Q: Which surface of the target, an RsiG-like domain-containing protein from an Actinomycetota bacterium, does this 67-residue minibinder cover?

Target: MNPASLTLQELRSLRTELQNEEDAVSFVRRLAQGRLDVVREEKQKRGAGKSLDARPEQLAAVFGQQQGGGSARPPRDTEVPAHHPRLAELTTLCDTFHFADFAELSLGELDALIVALEAFEMVQSTDRKSLFGQIDELSSELVARYKNGGANINSLLE

Starting binder: SPINYEEVLDDFMDDMRILKGKLSREELNDQFDIAEDFFEDAYNETGDETALIRLKKLRVFRKEFLQ

Predicted complex (target, then binder):
Amino acid sequence: MNPASLTLQELRSLRTELQNEEDAVSFVRRLAQGRLDVVREEKQKRGAGKSLDARPEQLAAVFGQQQGGGSARPPRDTEVPAHHPRLAELTTLCDTFHFADFAELSLGELDALIVALEAFEMVQSTDRKSLFGQIDELSSELVARYKNGGANINSLLE
Amino acid sequence: SPINYEEVLDDFMDDMRILKGKLSREELNDQFDIAEDFFEDAYNETGDETALIRLKKLRVFRKEFLQ
Repeated sequence: MNPASLTLQELRSLRTELQNEEDAVSFVRRLAQGRLDVVREEKQKRGAGKSLDARPEQLAAVFGQQQGGGSARPPRDTEVPAHHPRLAELTTLCDTFHFADFAELSLGELDALIVALEAFEMVQSTDRKSLFGQIDELSSELVARYKNGGANINSLLE
Repeated sequence: SPINYEEVLDDFMDDMRILKGKLSREELNDQFDIAEDFFEDAYNETGDETALIRLKKLRVFRKEFLQ
């Protein structure tokens, strides 16, 4: 992308498009992270349970623990449409790996779910970083034009 | 087709939000001066009252933006 070759209107339009995409990526990324937290906590809880099955004092610690399915932090209200492709992809992944029933999964199935969620989250994080870079490039060009007298409100008519 | 003054103002205000913290107060004020002249001149030349309505909205935005 060469921001210097864009009109001011093109620059703004592209920046808005990328910001909307970045909002969606950030939403889906946080949702995946919350689901990862829940599943990882379940796996950790099972390790603690295994280590306690022969010792009375460790049973007290296990009975005092709640399942680590703590409340997912609510995403920002209504920023991402329910039909957004990235959200649909996460939903399909979670259906495929049975996230809704994570407490009933075998350890191997739980590991497979974790690996899938980690891979998905990593793609979102990488995309998010790339989007920020592109948005910053467009913003810098816009700033340069206004600062150098190459843009003002009249430029928005073009 | 006629100028959509609401769209022009919205785009300008979005640009100003990006410019905040990056342009000096003097530079920002220069841009606001040019923008107010734009809407005032548009009204004086065409009689289009939507330009005057947008000038009023711009002045409210400017006051809040530069606080």

A: Mostly the target's C-terminal end: a helical stretch bearing S139, L142, V143, Y146 and K147, then a tail with N152, I153, L156 and L157. Target R12 and R15, from an N-terminal helix, border this patch. All structures and binding effects here come from computation, not measurement.

Q: What happens with D11→I and F12→W, in the binder's first helix? D11 forms a salt bridge with target R12 and touches L156, while F12 rests on target I153.

A: Predicted affinity increases, and this mutant becomes the parent. I11 lies against target R12 and L156 without the salt bridge, and W12 reaches both I153 and L156. More nonpolar surface probably suits the hydrophobic tail, though neither mutation can be credited alone.

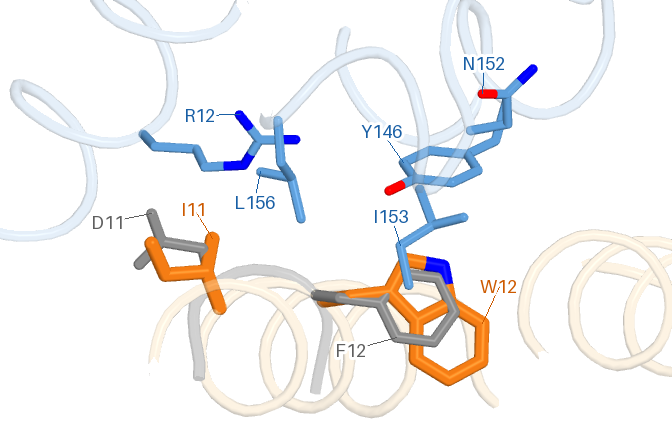
D11→I and F12→W near target R12, I153 and L156, with old side chains gray, new ones orange and target residues blue. Here and below, any dashes link polar atoms that lie close in one sampled model; the discussion ignores those that don't recur across predictions.

Q: How about L23→M, in the loop between the binder's helices, with I34→L in the second helix? The old residues touch target K147 and N152, respectively.

A: The ranking is essentially unchanged, so the parent stays. M23 still meets target K147, while L34 only grazes I153. These positions seem to tolerate similar hydrophobic side chains.

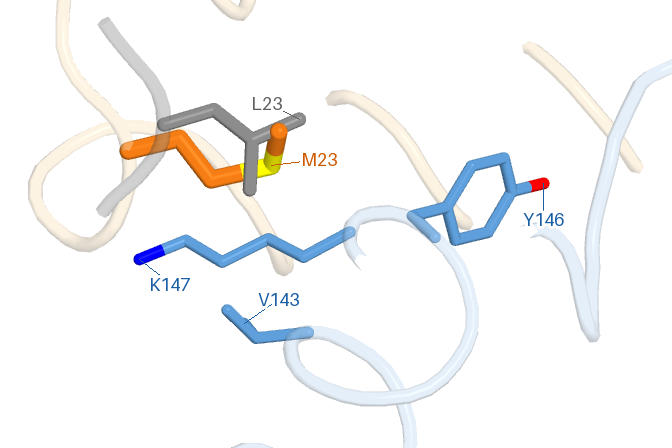
L23→M beside target V143, Y146 and K147.

Q: Suppose the mutations are I11→L and E27→S. I11 sits against target R12 and L156, and E27, in the second helix, forms a salt bridge with target K147.

A: This mutant ranks lower. L11 keeps the same partners, but S27 makes no lasting contact. Losing the charge pair is the likelier cause, although leucine's different shape may contribute.

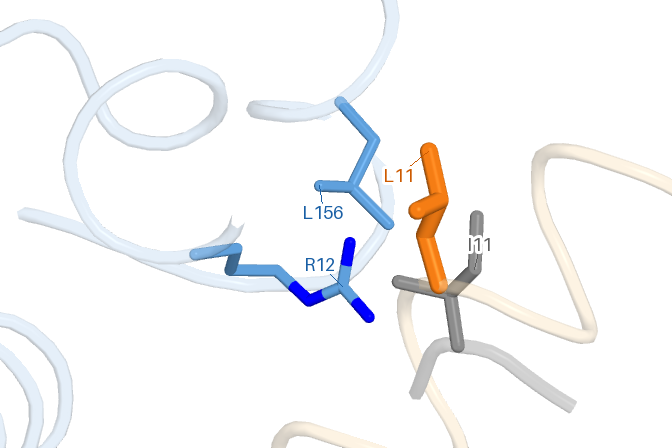
I11→L beside target R12 and L156.

Q: What about I11→D, W12→F and L19→P? I11 touches target R12 and L156, W12 touches I153 and L156, and L19, in the first helix, covers V143 and Y146.

A: Predicted affinity decreases sharply, and no reliable binding pose emerges. Two mutations merely restore starting residues, so suspicion falls on proline, which lacks the backbone NH needed for helical hydrogen bonding.

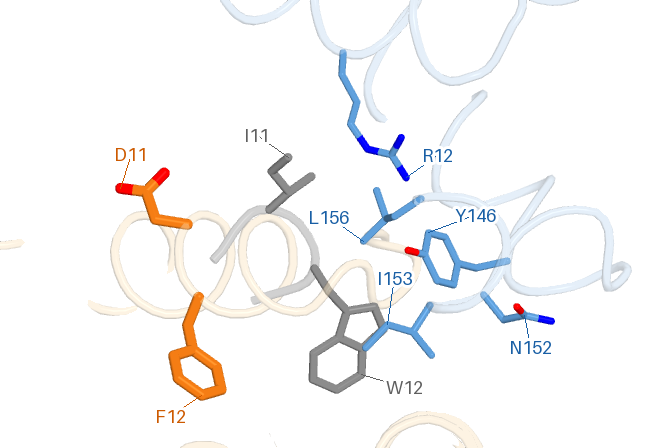
I11→D and W12→F overlaid on the parent's pose, near target R12, I153 and L156.

Q: And I18→L, L19→I and E27→Y? In the first helix, I18 contacts target R15, S139 and L142, and L19 contacts V143 and Y146. E27 pairs with target K147.

A: The combination ranks below the parent. L18 loses target R15, while I19 keeps its partners. Y27 leans on target Y146 and hydrogen-bonds to its backbone, which may not repay the lost salt bridge and reduced packing at position 18.

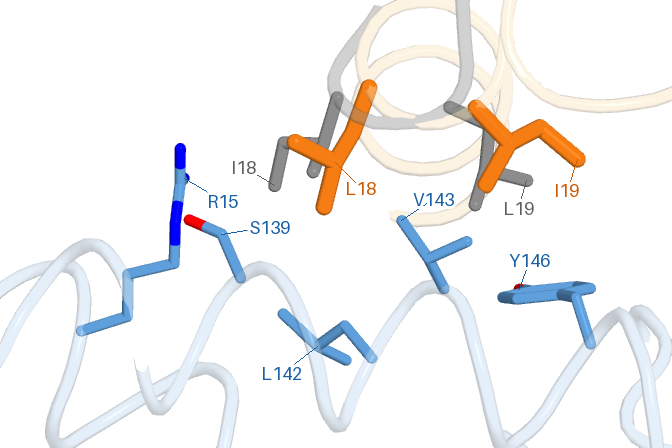
I18→L and L19→I near target R15, S139, L142, V143 and Y146.

Q: How do L19→V, K22→G and Q31→H fare? L19 lies on target V143 and Y146; K22, ending the first helix, touches V143; and Q31, in the second, touches Y146.

A: They rank higher, and this mutant is the new parent. V19 contacts target L142 and V143, and G22 makes a backbone hydrogen bond to K147. H31 packs against target Y146 and N152 and hydrogen-bonds to the Y146 backbone. Binder M16 and L23 also reach that tyrosine. Smaller side chains may let the binder settle around it, but the separate contributions are unresolved.

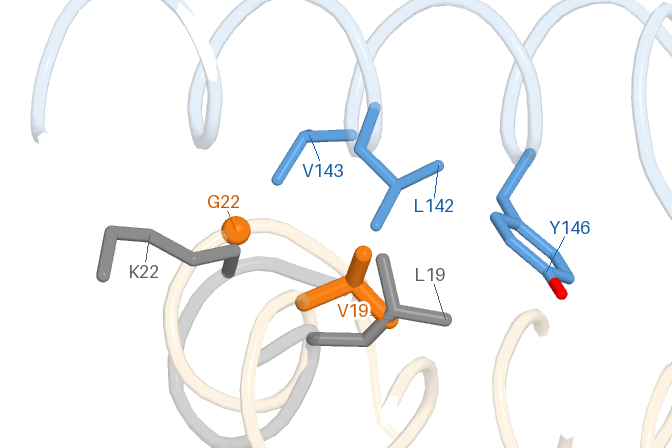
L19→V and K22→G near target L142, V143 and Y146.

Q: What comes of V19→P, A35→S and F39→V? V19 touches target L142 and V143, while A35 and F39, in the second helix, both touch target I153.

A: The mutant ranks far lower, with no dependable pose. Proline again plausibly distorts the first helix, and the other mutations may strip hydrophobic cover from target I153.

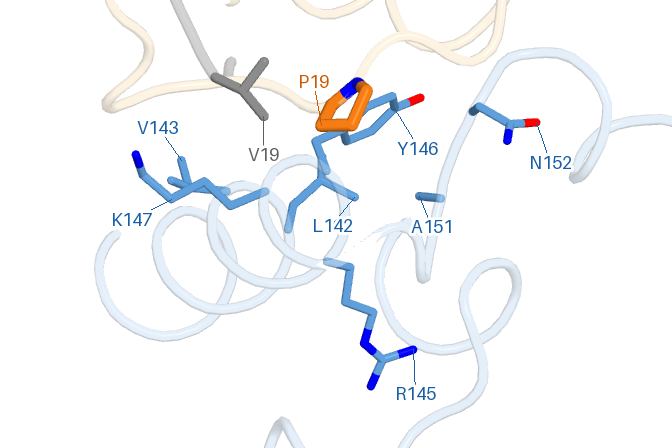
V19→P overlaid on the parent's pose, near target L142, V143 and Y146.

Q: Take I3→K with V19→I. I3, in the N-terminal loop, rests on target L157, and V19 on L142 and V143.

A: Predicted affinity holds about level, and the parent is kept. K3 has no stable partner. I19 adds target Y146, while binder M16 and L23 lose it. The I3 contact looks dispensable, and position 19 seems to accept either branched residue, unless the effects cancel.

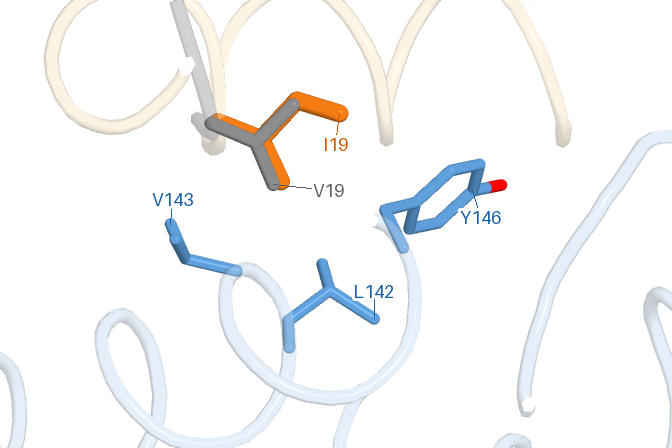
V19→I beside target L142, V143 and Y146.

Q: What of I11→T and W12→F? I11 meets target R12 and L156, and W12 now spans target Y146, I153 and L156.

A: The mutant ranks alongside the parent without replacing it. T11 keeps target R12 and L156 and adds L157, whereas F12 retains only I153. Tryptophan therefore appears optional here. The earlier gain may owe something to an uncharged, beta-branched residue at position 11, which threonine also provides.

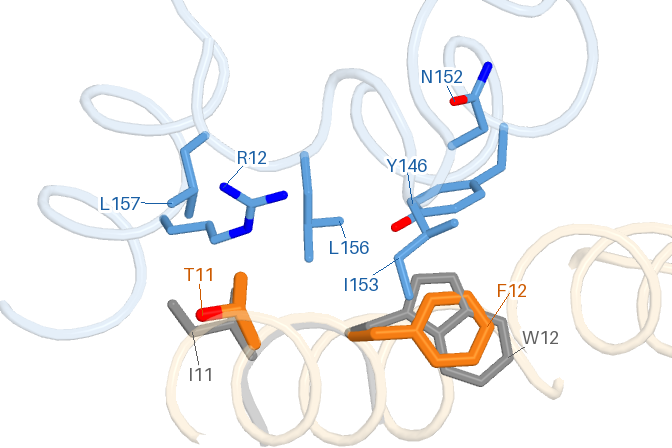
I11→T and W12→F near target R12, I153, L156 and L157.

Q: Consider E27→Q and A35→E. E27 has its salt bridge to target K147, and A35 sits against target I153.

A: There is a large decrease in predicted affinity. Q27 hardly reaches target K147. E35 still contacts target I153 and hydrogen-bonds to its backbone, but binder H31 loses N152. A bulky charged group probably suits this hydrophobic spot poorly, adding to the cost of the missing salt bridge.

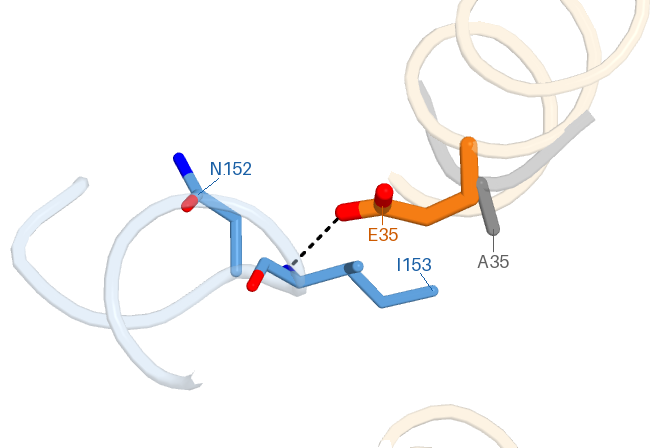
A35→E beside target N152 and I153.

Q: How about V8→F, L23→A and F39→H? V8, in the first helix, touches target I153 and L156, L23 touches Y146 and K147, and F39 touches I153.

A: Together they rank much lower. F8 adds target L157, but A23 only brushes K147 and H39 has no persistent contact. Binder A35 also loses target I153, and H31 its hydrogen bond. The second helix seems to loosen, through lost hydrophobic contact or perhaps crowding by F8.

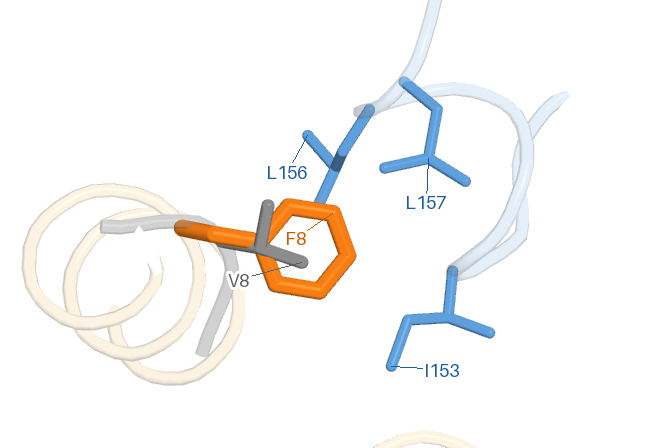
V8→F beside target I153, L156 and L157.

Q: What follows from D15→N, L23→F and E27→F? D15, in the first helix, forms a salt bridge with target R12, hydrogen-bonds to Y146 and touches L142. L23 contacts target Y146 and K147, and E27 pairs with K147.

A: Predicted affinity decreases steeply, and the binder cannot be placed with confidence. Removing the charges that face target R12 and K147 is a plausible cause, though the added aromatic bulk could also interfere.

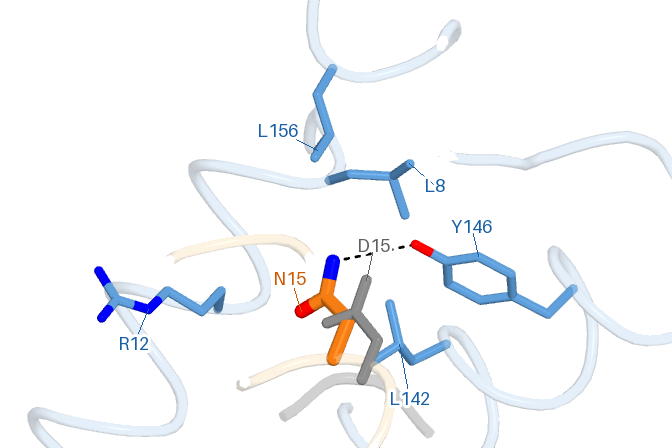
D15→N near target R12, L142 and Y146.

Q: And D15→E, E27→R and I34→F? D15 links target R12 and Y146, E27 pairs with K147, and I34 only skims N152, I153 and N154.

A: This one ranks far below the parent, and it binds elsewhere in the model. E15 forms a salt bridge with target R35 and touches target L31, R27 pairs with target D37, and F34 rests on target R30. A positive charge facing target K147 may disfavor the original site.

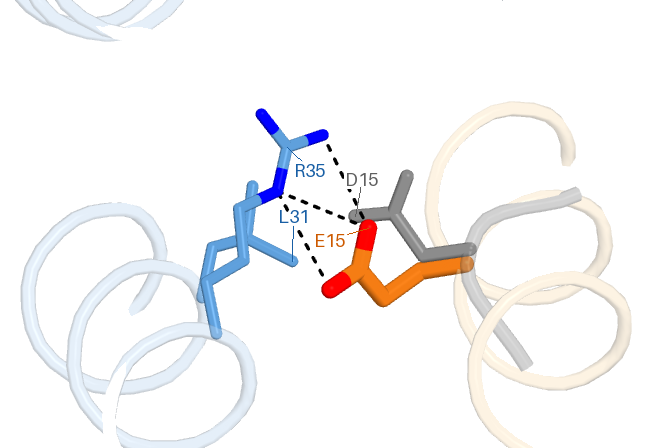
D15→E near target L31 and R35, with the parent overlaid on the mutant's pose.

Q: What if D15→E comes with I18→M and F39→W? D15 contacts target R12, L142 and Y146, I18 spans target R15, S139 and L142, and F39 meets I153.

A: Predicted affinity decreases greatly. E15 preserves the salt bridge and hydrogen bond, and W39 still touches target I153, but M18 keeps only target R15. Lost packing on target S139 and L142 may be responsible, although the larger residues at 15 and 39 could also fit less well.

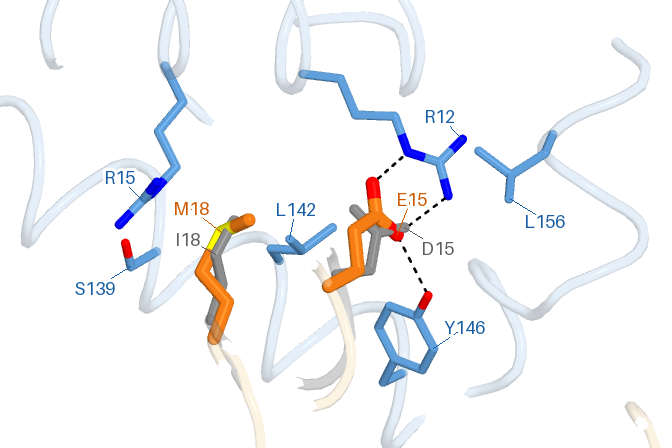
D15→E and I18→M near target R12, R15, S139, L142 and Y146.

Q: How do L23→A, E27→V and F38→L compare? L23 lies on target Y146 and K147, E27 pairs with K147, and F38, in the second helix, covers target I153 and L157.

A: The mutant ranks lower, and its pose shifts. V27 lands on target V38 and E41, which A23 barely reaches, and L38 meets target R30. Weakening the hold on both target K147 and the tail probably lets the binder slide.

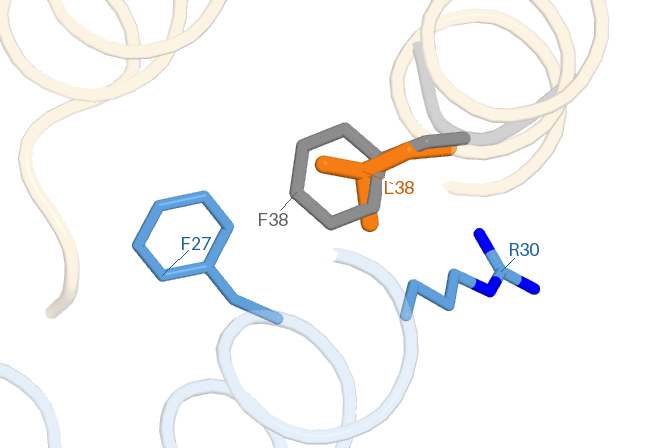
F38→L near target F27 and R30, with the parent overlaid on the mutant's pose.

Q: What about I18→Y and F39→V? I18 contacts target R15, S139 and L142, and F39 contacts I153.

A: A much lower ranking results. Y18 touches only target R15, V39 makes no consistent contact, and binder V8 loses target I153. Tyrosine may be too large to sit against target S139 and L142, and valine too short to reach the tail.

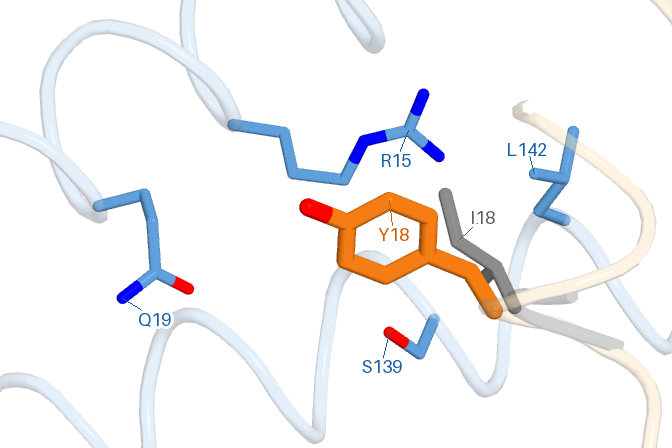
I18→Y near target R15, S139 and L142.

Q: And I11→Y, H31→L and F38→A? I11 touches target R12 and L156, H31 touches N152 and hydrogen-bonds to the Y146 backbone, and F38 covers I153 and L157.

A: Predicted affinity decreases. Y11 keeps only target R12, L31 packs as before but cannot form the side-chain hydrogen bond, and A38 scarcely touches the tail. Binder Y5 and V8 pick up target L157, apparently without making up for those losses.

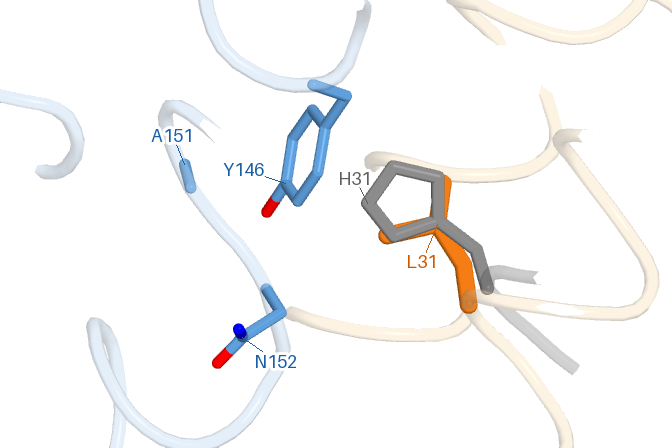
H31→L beside target Y146, A151 and N152.

Q: Which design is best overall?

A: The parent carrying D11→I, F12→W, L19→V, K22→G and Q31→H. It ranks far higher than the starting binder, and its interface is predicted with confidence.

Final binder: SPINYEEVLDIWMDDMRIVKGGLSREELNDHFDIAEDFFEDAYNETGDETALIRLKKLRVFRKEFLQ

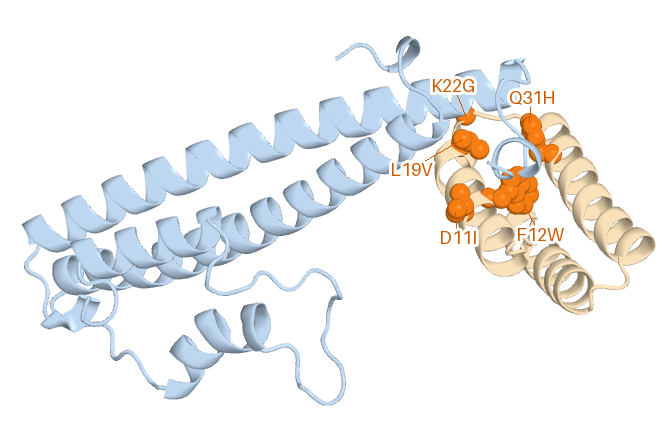
The final complex, with the target pale blue, the binder pale orange and side chains that differ from the start as orange spheres.

Q: What does this target want from a binder?

A: The predictions favor hydrophobic packing supported by well-placed acids. Binder V8, an aromatic residue at 12, a small A35, F38 and F39 surround target I153 in the tail. I18 fits against target S139 and L142, and valine or isoleucine at 19 covers L142 and V143. Position 11 does well with isoleucine or threonine against target L156.

D15 pairs with target R12 and hydrogen-bonds to Y146, while E27 pairs with K147. Every mutant replacing either acid ranks lower, though always with other mutations present. G22 and H31 add hydrogen bonds to the target backbone, with leucine or methionine at 23 packing nearby.

The predictions argue against proline at 19, losing the negative charge at 15 or 27, a charged residue at 35, longer or aromatic residues at 18, and smaller ones at 38 or 39. Because the mutations come in groups, each preference remains an inference.